# Fitting a helical minibinder to nitrogen regulatory protein P-II

A phenylalanine projecting from a loop was the landmark of this binding site on P-II, a bacterial signalling protein that regulates nitrogen metabolism. Beside it lay a nonpolar patch, bordered by lysines and an arginine. An 80-residue helical minibinder was modelled against this surface. All structures and outcomes here came from computation, and none was measured in the laboratory.

Target sequence: MKKIEAIIKPFKLDEVKEALQEVGLQGITVTEAKGFGRQKGHTELYRGAEYVVDFLPKVKIEVVMTDDMVAKAVDAIRNAAQTGRIGDGKIFVSPVEDAIRIRTGESGNDAI

Starting binder: GGESLEELIERQYAMYKRFGEELFDILLELWVEYIKKNPNGDFEEFLKLVREDEELKGKFSEEEIREFFDLFMMMYRALQ

A model of the two together, with the target as the first chain:
Amino acid sequence: MKKIEAIIKPFKLDEVKEALQEVGLQGITVTEAKGFGRQKGHTELYRGAEYVVDFLPKVKIEVVMTDDMVAKAVDAIRNAAQTGRIGDGKIFVSPVEDAIRIRTGESGNDAI
Amino acid sequence: GGESLEELIERQYAMYKRFGEELFDILLELWVEYIKKNPNGDFEEFLKLVREDEELKGKFSEEEIREFFDLFMMMYRALQ
Repeated sequence: MKKIEAIIKPFKLDEVKEALQEVGLQGITVTEAKGFGRQKGHTELYRGAEYVVDFLPKVKIEVVMTDDMVAKAVDAIRNAAQTGRIGDGKIFVSPVEDAIRIRTGESGNDAI
Repeated sequence: GGESLEELIERQYAMYKRFGEELFDILLELWVEYIKKNPNGDFEEFLKLVREDEELKGKFSEEEIREFFDLFMMMYRALQ
């Protein structure tokens, strides 16, 4: 199992949701994010104007799927979210050790 | 200034919704490219660039462009 976390432009949310549903993925979680604060104590010298983009409003989409669905899901999200401009966001793919449906106790692929 | 980064981010979000989301992205990209070359940025110079841009000309009032410019200059300086 894998989790996809996609940080995207807010106005692309509906298009990305539709694209994921078309490839058979449901159970999408959406979180609004209104900036990414940099921690104080960083010593990097460069802070160009493009760092402002990190603080723009974004939405995060999370979805869990079987390993064989990852390539399809990544393509669907990227194509739907892409504008070609700065701030299009990023997709993160991470392993999920287990999933448990709270209502039923189902686990693993049966819980997603 | 007297505004926190969180307050500036909230103002950005409100502006983003007001300006039209796609046009806001185009305006922001122009501003980023301008400031990369001109870190101490001049509003009148930026205004001219917006008025000459094929996608942005006629889309925003001068007051809207100034509101945008002032907000993003405050964000930029706060991150330095």

Initially, binder helix 1 lay against that phenylalanine, target Phe55. Helix 2 reached from target Lys9 and Phe11, past Leu56 and Arg85, to a short target helix bearing Ala49 and Val52, which binder helix 4 also touched. All mutations were in the binder, and each mutant was compared with the reference, meaning the best design up to that point.

## The short target helix and the charged borders

The first mutation, p.Tyr76Ala, removed a helix 4 ring that rested on target Ala49. Predicted binding was essentially unchanged, and the starting design remained the reference. Ala76 touched target Leu45 and Ala49, and binder Ile35 and Gln80 also reached Leu45, while binder Trp31 and Val32 lost contacts with the short helix. These gains and losses may have cancelled.

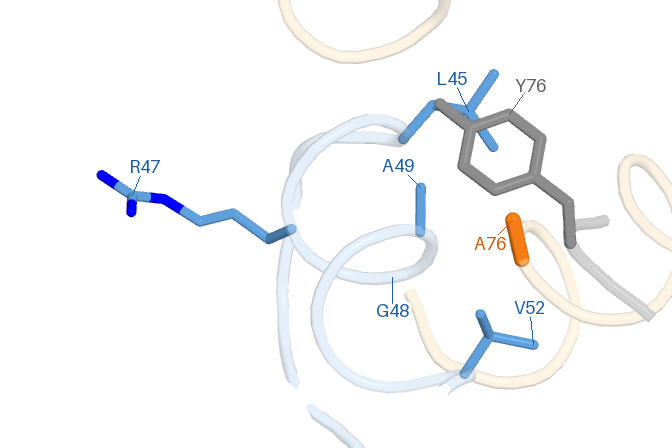
The p.Tyr76Ala site near target Leu45, Ala49 and Val52, with the old side chain gray, the new one orange and target residues blue. Here and below, any dashes link polar atoms that lie close in one sampled model; the discussion ignores those that don't recur across predictions.

Next, p.Ile9Trp enlarged a residue lying against target Phe55, while p.Trp31Tyr replaced the ring covering target Ala49 and Val52. The mutant ranked lower and was discarded. It could not be placed reliably on the target. Tryptophan may have been too bulky beside Phe55, but neither mutation was tested alone.

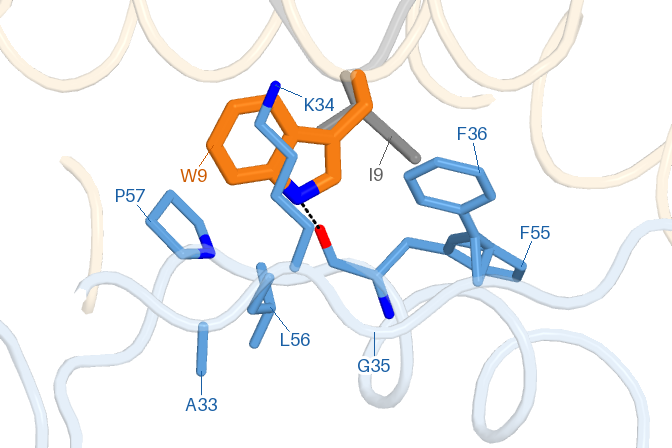
The p.Ile9Trp site with target Lys34, Phe36 and Phe55.

In helix 2, p.Glu21Met and p.Asp25Gln neutralized two acids: Glu21 had touched target Phe11, and Asp25 had formed a salt bridge with target Lys9. Predicted binding was weaker, and no dependable arrangement of the complex emerged. Losing the charge opposite Lys9 was a plausible cause, although the pairing left this uncertain.

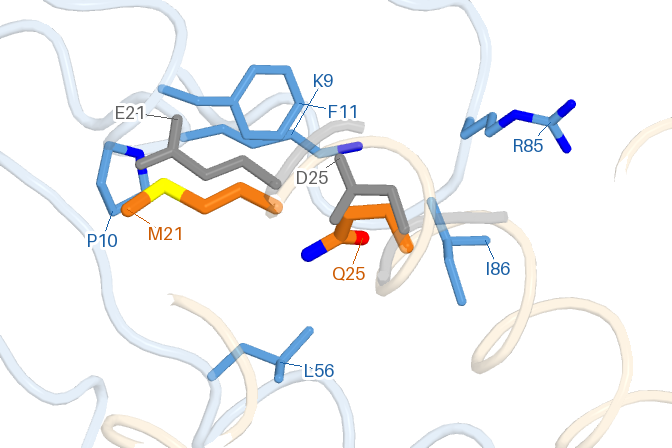
Mutations p.Glu21Met and p.Asp25Gln near target Lys9, Phe11 and Arg85.

The mutation p.Glu10Arg reversed a charge paired with target Lys34, and p.Ile26Met altered a side chain leaning on target Arg85. This mutant ranked level with the reference and was not kept. Arg10 found no lasting partner, and Met26 only grazed Arg85, suggesting that neither original contact contributed much.

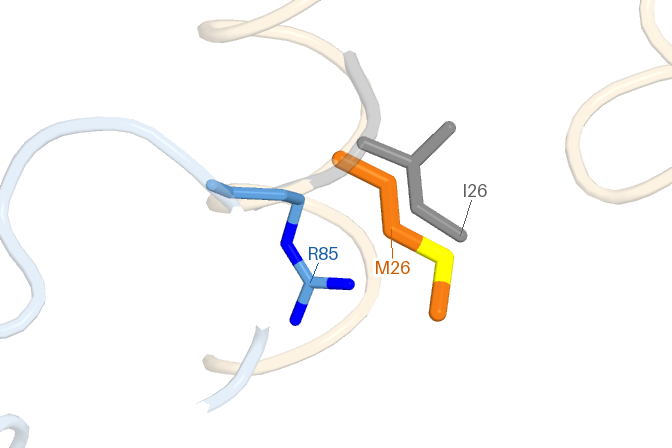
The p.Ile26Met site beside target Arg85.

Binder Val32 sat against target Ala49 and Glu50, and p.Val32Gln made it longer and polar. The mutant underperformed in silico. Its position on the target was uncertain, but an amide may have been poorly suited to a space where a compact nonpolar group had fitted.

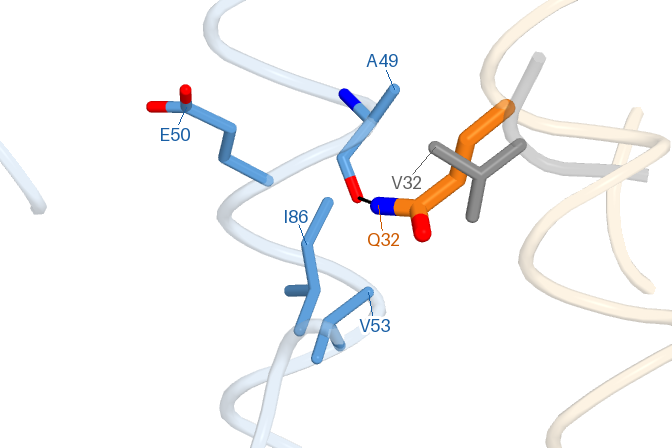
The p.Val32Gln site with target Ala49, Glu50, Val53 and Ile86.

Two helix 1 side chains were shortened together, by p.Ile9Val at target Phe55 and p.Glu10Ser at the salt bridge to target Lys34. Predicted binding stayed about the same, so the reference stood. Val9 still met Phe55, Ser10 scarcely reached Lys34, and binder Tyr13 lost its hydrogen bond to target Glu32. A smaller aliphatic group apparently sufficed, and these polar links seemed dispensable.

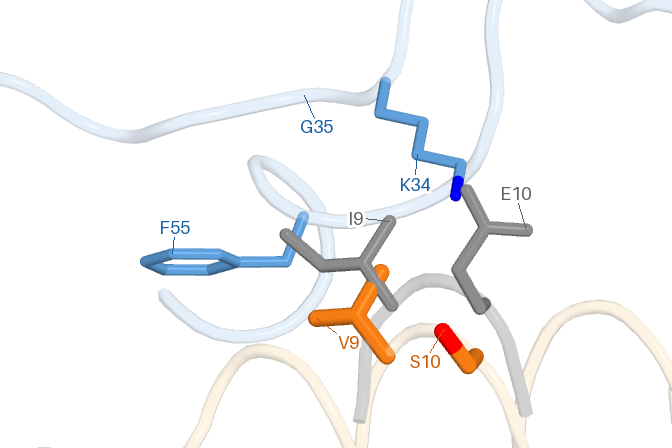
Mutations p.Ile9Val and p.Glu10Ser beside target Lys34 and Phe55.

With p.Asp25Glu, the acid paired with target Lys9 grew by one methylene group. There was no appreciable change in rank, and aspartate was retained. Glu25 preserved the salt bridge and also touched target Phe11 and Leu56, consistent with charge mattering more here than length.

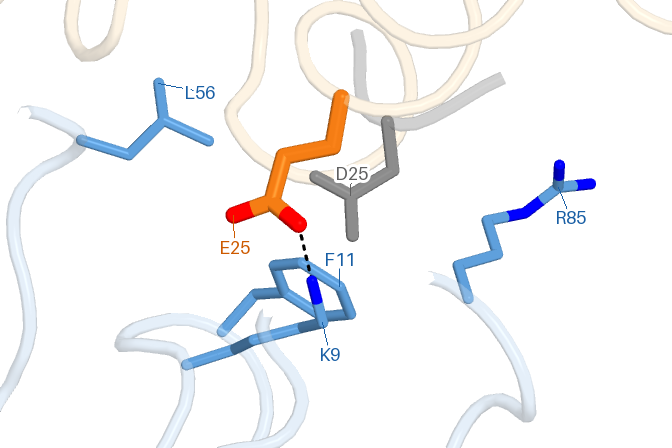
The p.Asp25Glu site with target Lys9, Phe11 and Leu56.

## The nonpolar patch at target Val52 and Leu56

In helix 4, p.Phe72Leu exchanged an aromatic ring touching target Val52 for a smaller, branched side chain. Predicted binding was much stronger, and this mutant became the reference.

Leu72 still touched Val52, so the differences lay elsewhere. Binder Gln12 now hydrogen-bonded to the Val52 backbone, and binder Tyr16 and Phe24 settled against target Leu56. The salt bridge from binder Glu10 to target Lys34 disappeared, as did the contact of binder Leu79 with Val52. The smaller residue probably let the helices seat differently around the patch, showing how a mutation can act well beyond its own contacts.

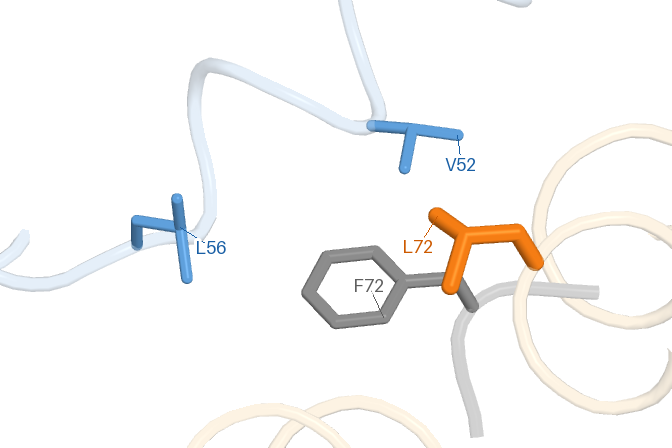
The p.Phe72Leu site with target Val52 and Leu56.

On this background, p.Ile26Tyr and p.Leu28Trp introduced rings into helix 2, where Ile26 had met target Arg85 and Leu28 had lain against target Val53 and Leu56. The mutant ranked far lower. Tyr26 stayed on Arg85 and Trp28 additionally reached target Val52, but binder Gln12 lost its hold on Val52 and Leu56. Added bulk may have disturbed the seating, though this pair alone could not show which ring was responsible.

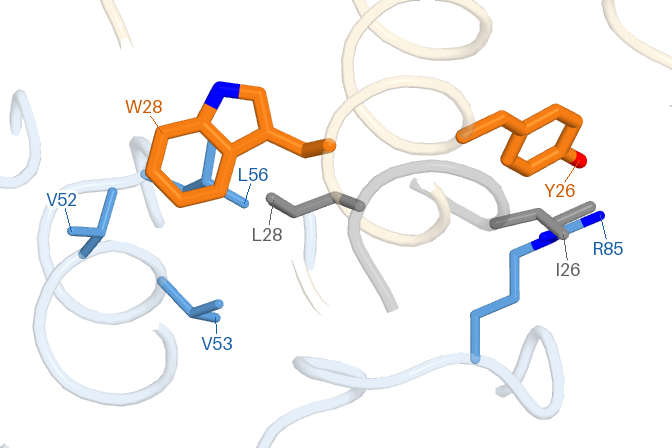
Mutations p.Ile26Tyr and p.Leu28Trp with target Val52, Val53, Leu56 and Arg85.

The mutation p.Gln12Phe replaced the amide that bonded to the target Val52 backbone and touched Leu56, while p.Leu28Ile reshaped the residue on target Val53 and Leu56. Predicted binding was effectively unchanged, and neither was carried forward. Phe12 lay against target Val52, Phe55 and Leu56, whereas Ile28 kept only Leu56. New nonpolar packing may have offset the lost hydrogen bond.

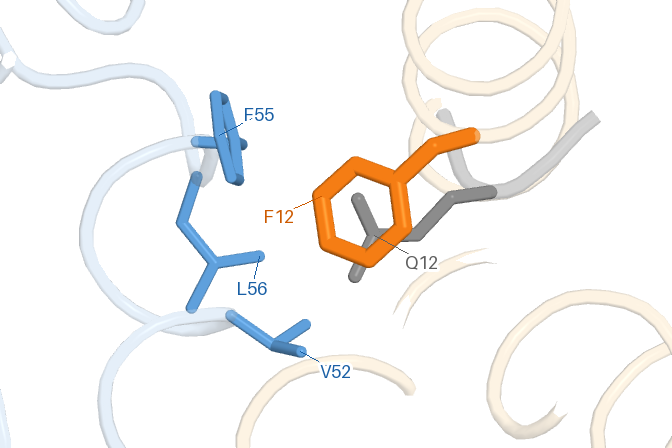
The p.Gln12Phe site with target Val52, Phe55 and Leu56.

Another mutant combined p.Ile26Val, beside target Arg85, with p.Leu28Arg, over target Val53 and Leu56. Predicted binding was sharply reduced, and the complex could not be modelled with confidence. The likeliest explanation was the cost of burying a charge in a nonpolar patch, although a contribution from Val26 was not excluded.

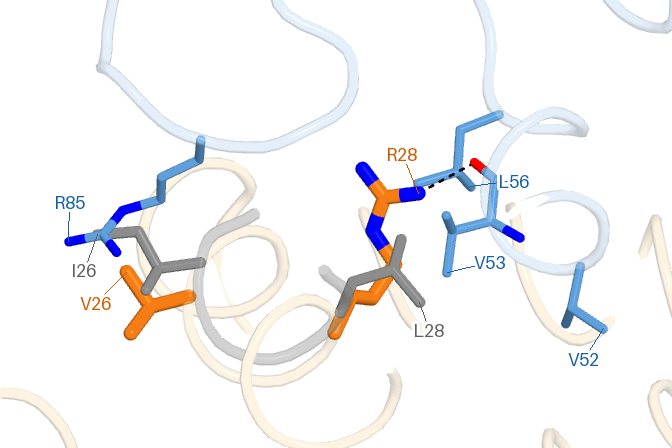
Mutations p.Ile26Val and p.Leu28Arg near target Val53, Leu56 and Arg85.

Tested alone, p.Leu28Trp replaced the leucine on target Val53 and Leu56 while leaving binder Ile26 intact. It underperformed the reference by a wide margin in silico. The indole added contacts with target Val52 and Ile86, but binder Gln12 lost its backbone hydrogen bond and binder Tyr16 left Leu56. Tryptophan was therefore sufficient for a large predicted loss, perhaps by wedging the surfaces apart.

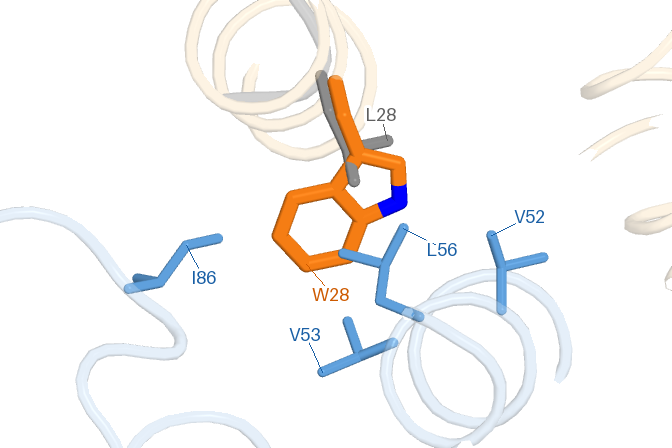
The p.Leu28Trp site among target Val52, Val53, Leu56 and Ile86.

The mutation p.Leu28Phe brought a smaller ring to the same contact with target Val53 and Leu56. Again, predicted binding was far weaker. Phe28 touched the same target residues as tryptophan had, and the same contacts of binder Gln12 and Tyr16 were lost. Both rings reached more of the target than leucine did, so fit appeared to matter more than reach. Leu28 stayed in the reference.

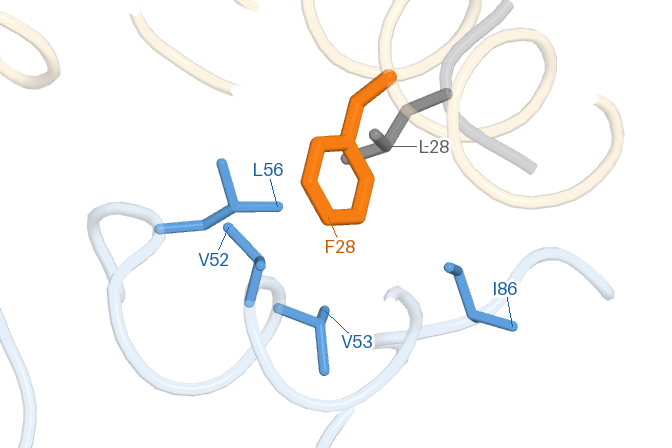
The p.Leu28Phe site among target Val52, Val53, Leu56 and Ile86.

## The rim around the patch

In helix 2, p.Glu21Met replaced the acid against target Phe11, and p.Glu29Asp shortened one that touched target Arg85 and hydrogen-bonded to the backbone of target Ile86. Predicted binding was improved, and both mutations entered the reference. Met21 covered target Pro10 as well as Phe11, while Asp29 preserved the glutamate's contacts.

Methionine plausibly suited those nonpolar rings, and a shorter acid may have had less flexibility to lose on binding, but their contributions were not separated. The result also cast further suspicion on p.Asp25Gln in the earlier mutant containing Met21.

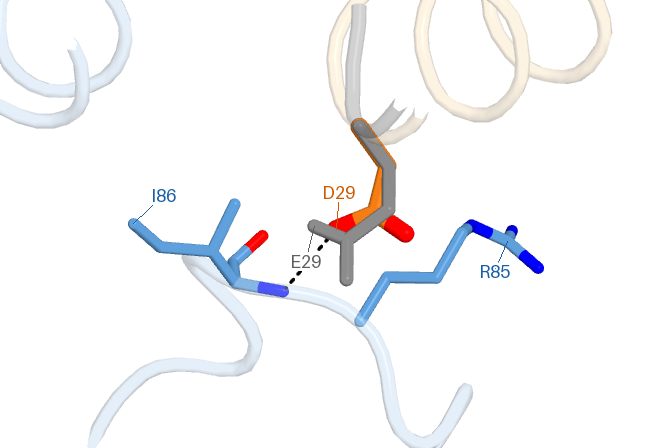
The p.Glu29Asp site with target Arg85 and Ile86.

Two tyrosines were then replaced through p.Tyr13His and p.Tyr76Ala. Tyr13 had hydrogen-bonded to target Glu32 and touched Lys34 and Pro57, while Tyr76 had rested on target Gly48 and Ala49. The mutant ranked about equally and was set aside. His13 kept the packing but bonded instead to the target Phe55 backbone, and Ala76 retained the tyrosine's neighbors. Neither tyrosine seemed essential.

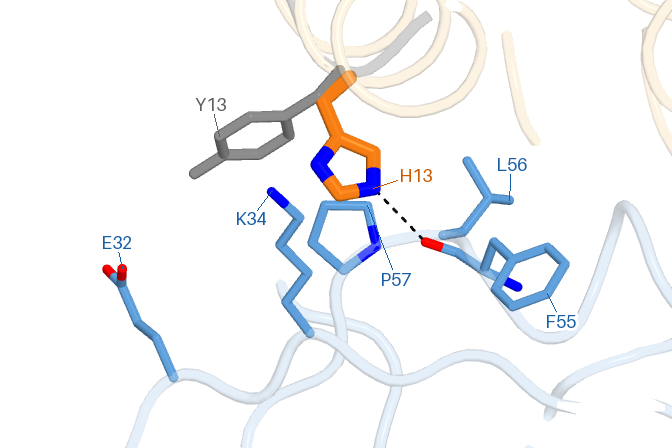
The p.Tyr13His site with target Glu32, Lys34, Phe55 and Pro57.

The mutation p.Trp31Phe shrank the ring on target Ala49 and Val52, accompanied by p.Glu63Asp at a helix 4 position with no stable target contact. Predicted binding was much as before, and the reference was retained. Neither new residue engaged the target consistently, suggesting that the tryptophan's contacts were expendable in this background.

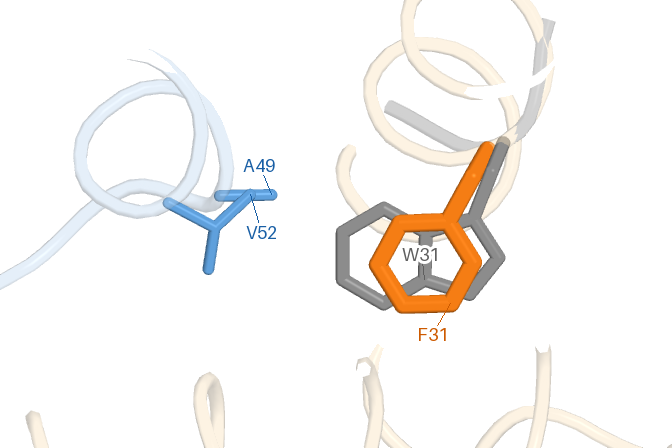
The p.Trp31Phe site near target Ala49 and Val52.

With p.Tyr13Gln, an amide replaced the ring contacting target Glu32, Lys34 and Pro57, while p.Met74Ala trimmed a helix 4 residue that had no persistent target partner. This mutant outperformed the reference in silico and replaced it. Gln13 hydrogen-bonded to the target Phe55 backbone and touched Pro57, and Ala74 remained out of steady contact. Glutamine may have fitted this loop well, but histidine had bonded to the same backbone without a net gain. The contacts thus did not fully explain the result, and an indirect effect of Ala74 remained possible.

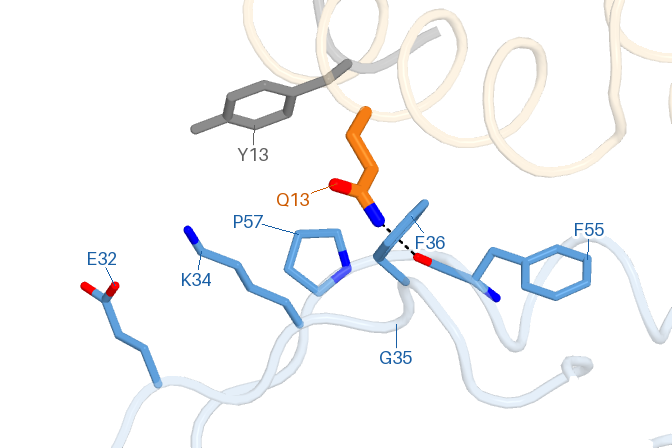
The p.Tyr13Gln site with target Glu32, Lys34, Phe55 and Pro57.

## The interface as a whole

The best design carried p.Tyr13Gln, p.Glu21Met, p.Glu29Asp, p.Phe72Leu and p.Met74Ala. It ranked far higher than the starting binder, and its interface was predicted with confidence.

Final binder: GGESLEELIERQQAMYKRFGMELFDILLDLWVEYIKKNPNGDFEEFLKLVREDEELKGKFSEEEIREFFDLLMAMYRALQ

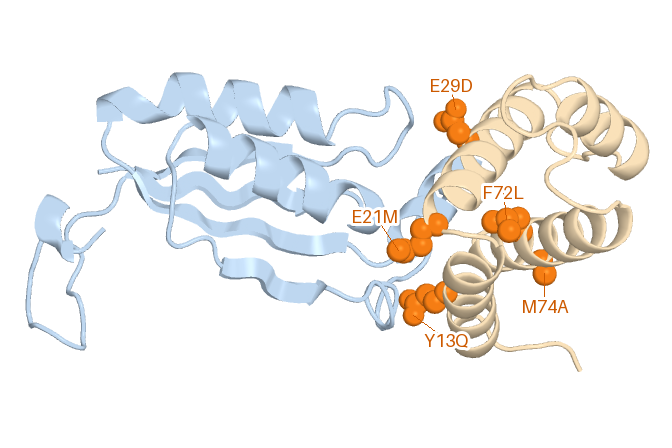
The whole final complex, with the target pale blue, the binder pale orange and side chains that differ from the start as orange spheres.

Above all, the predictions favored medium-sized aliphatic side chains against target Val52, Val53 and Leu56: leucine at binder position 72, and leucine or possibly isoleucine at 28. Around them, binder Tyr16 and Phe24 covered Leu56, and compact nonpolar residues at 9 and 32 met target Phe55 and Ala49, respectively. Binder glutamines at 12 and 13 bonded to the target backbone, although phenylalanine was tolerated at 12.

At the rim, the favored design placed methionine at binder position 21 against target Pro10 and Phe11, with acids at 25 and 29 facing target Lys9 and Arg85. Binder positions 10 and 76 were permissive. The predictions argued most clearly against aromatic rings at 28, phenylalanine at 72 and glutamine at 32. With less certainty, because the mutations came in pairs, they also disfavored arginine at 28, tryptophan at 9 and loss of the negative charge at 25.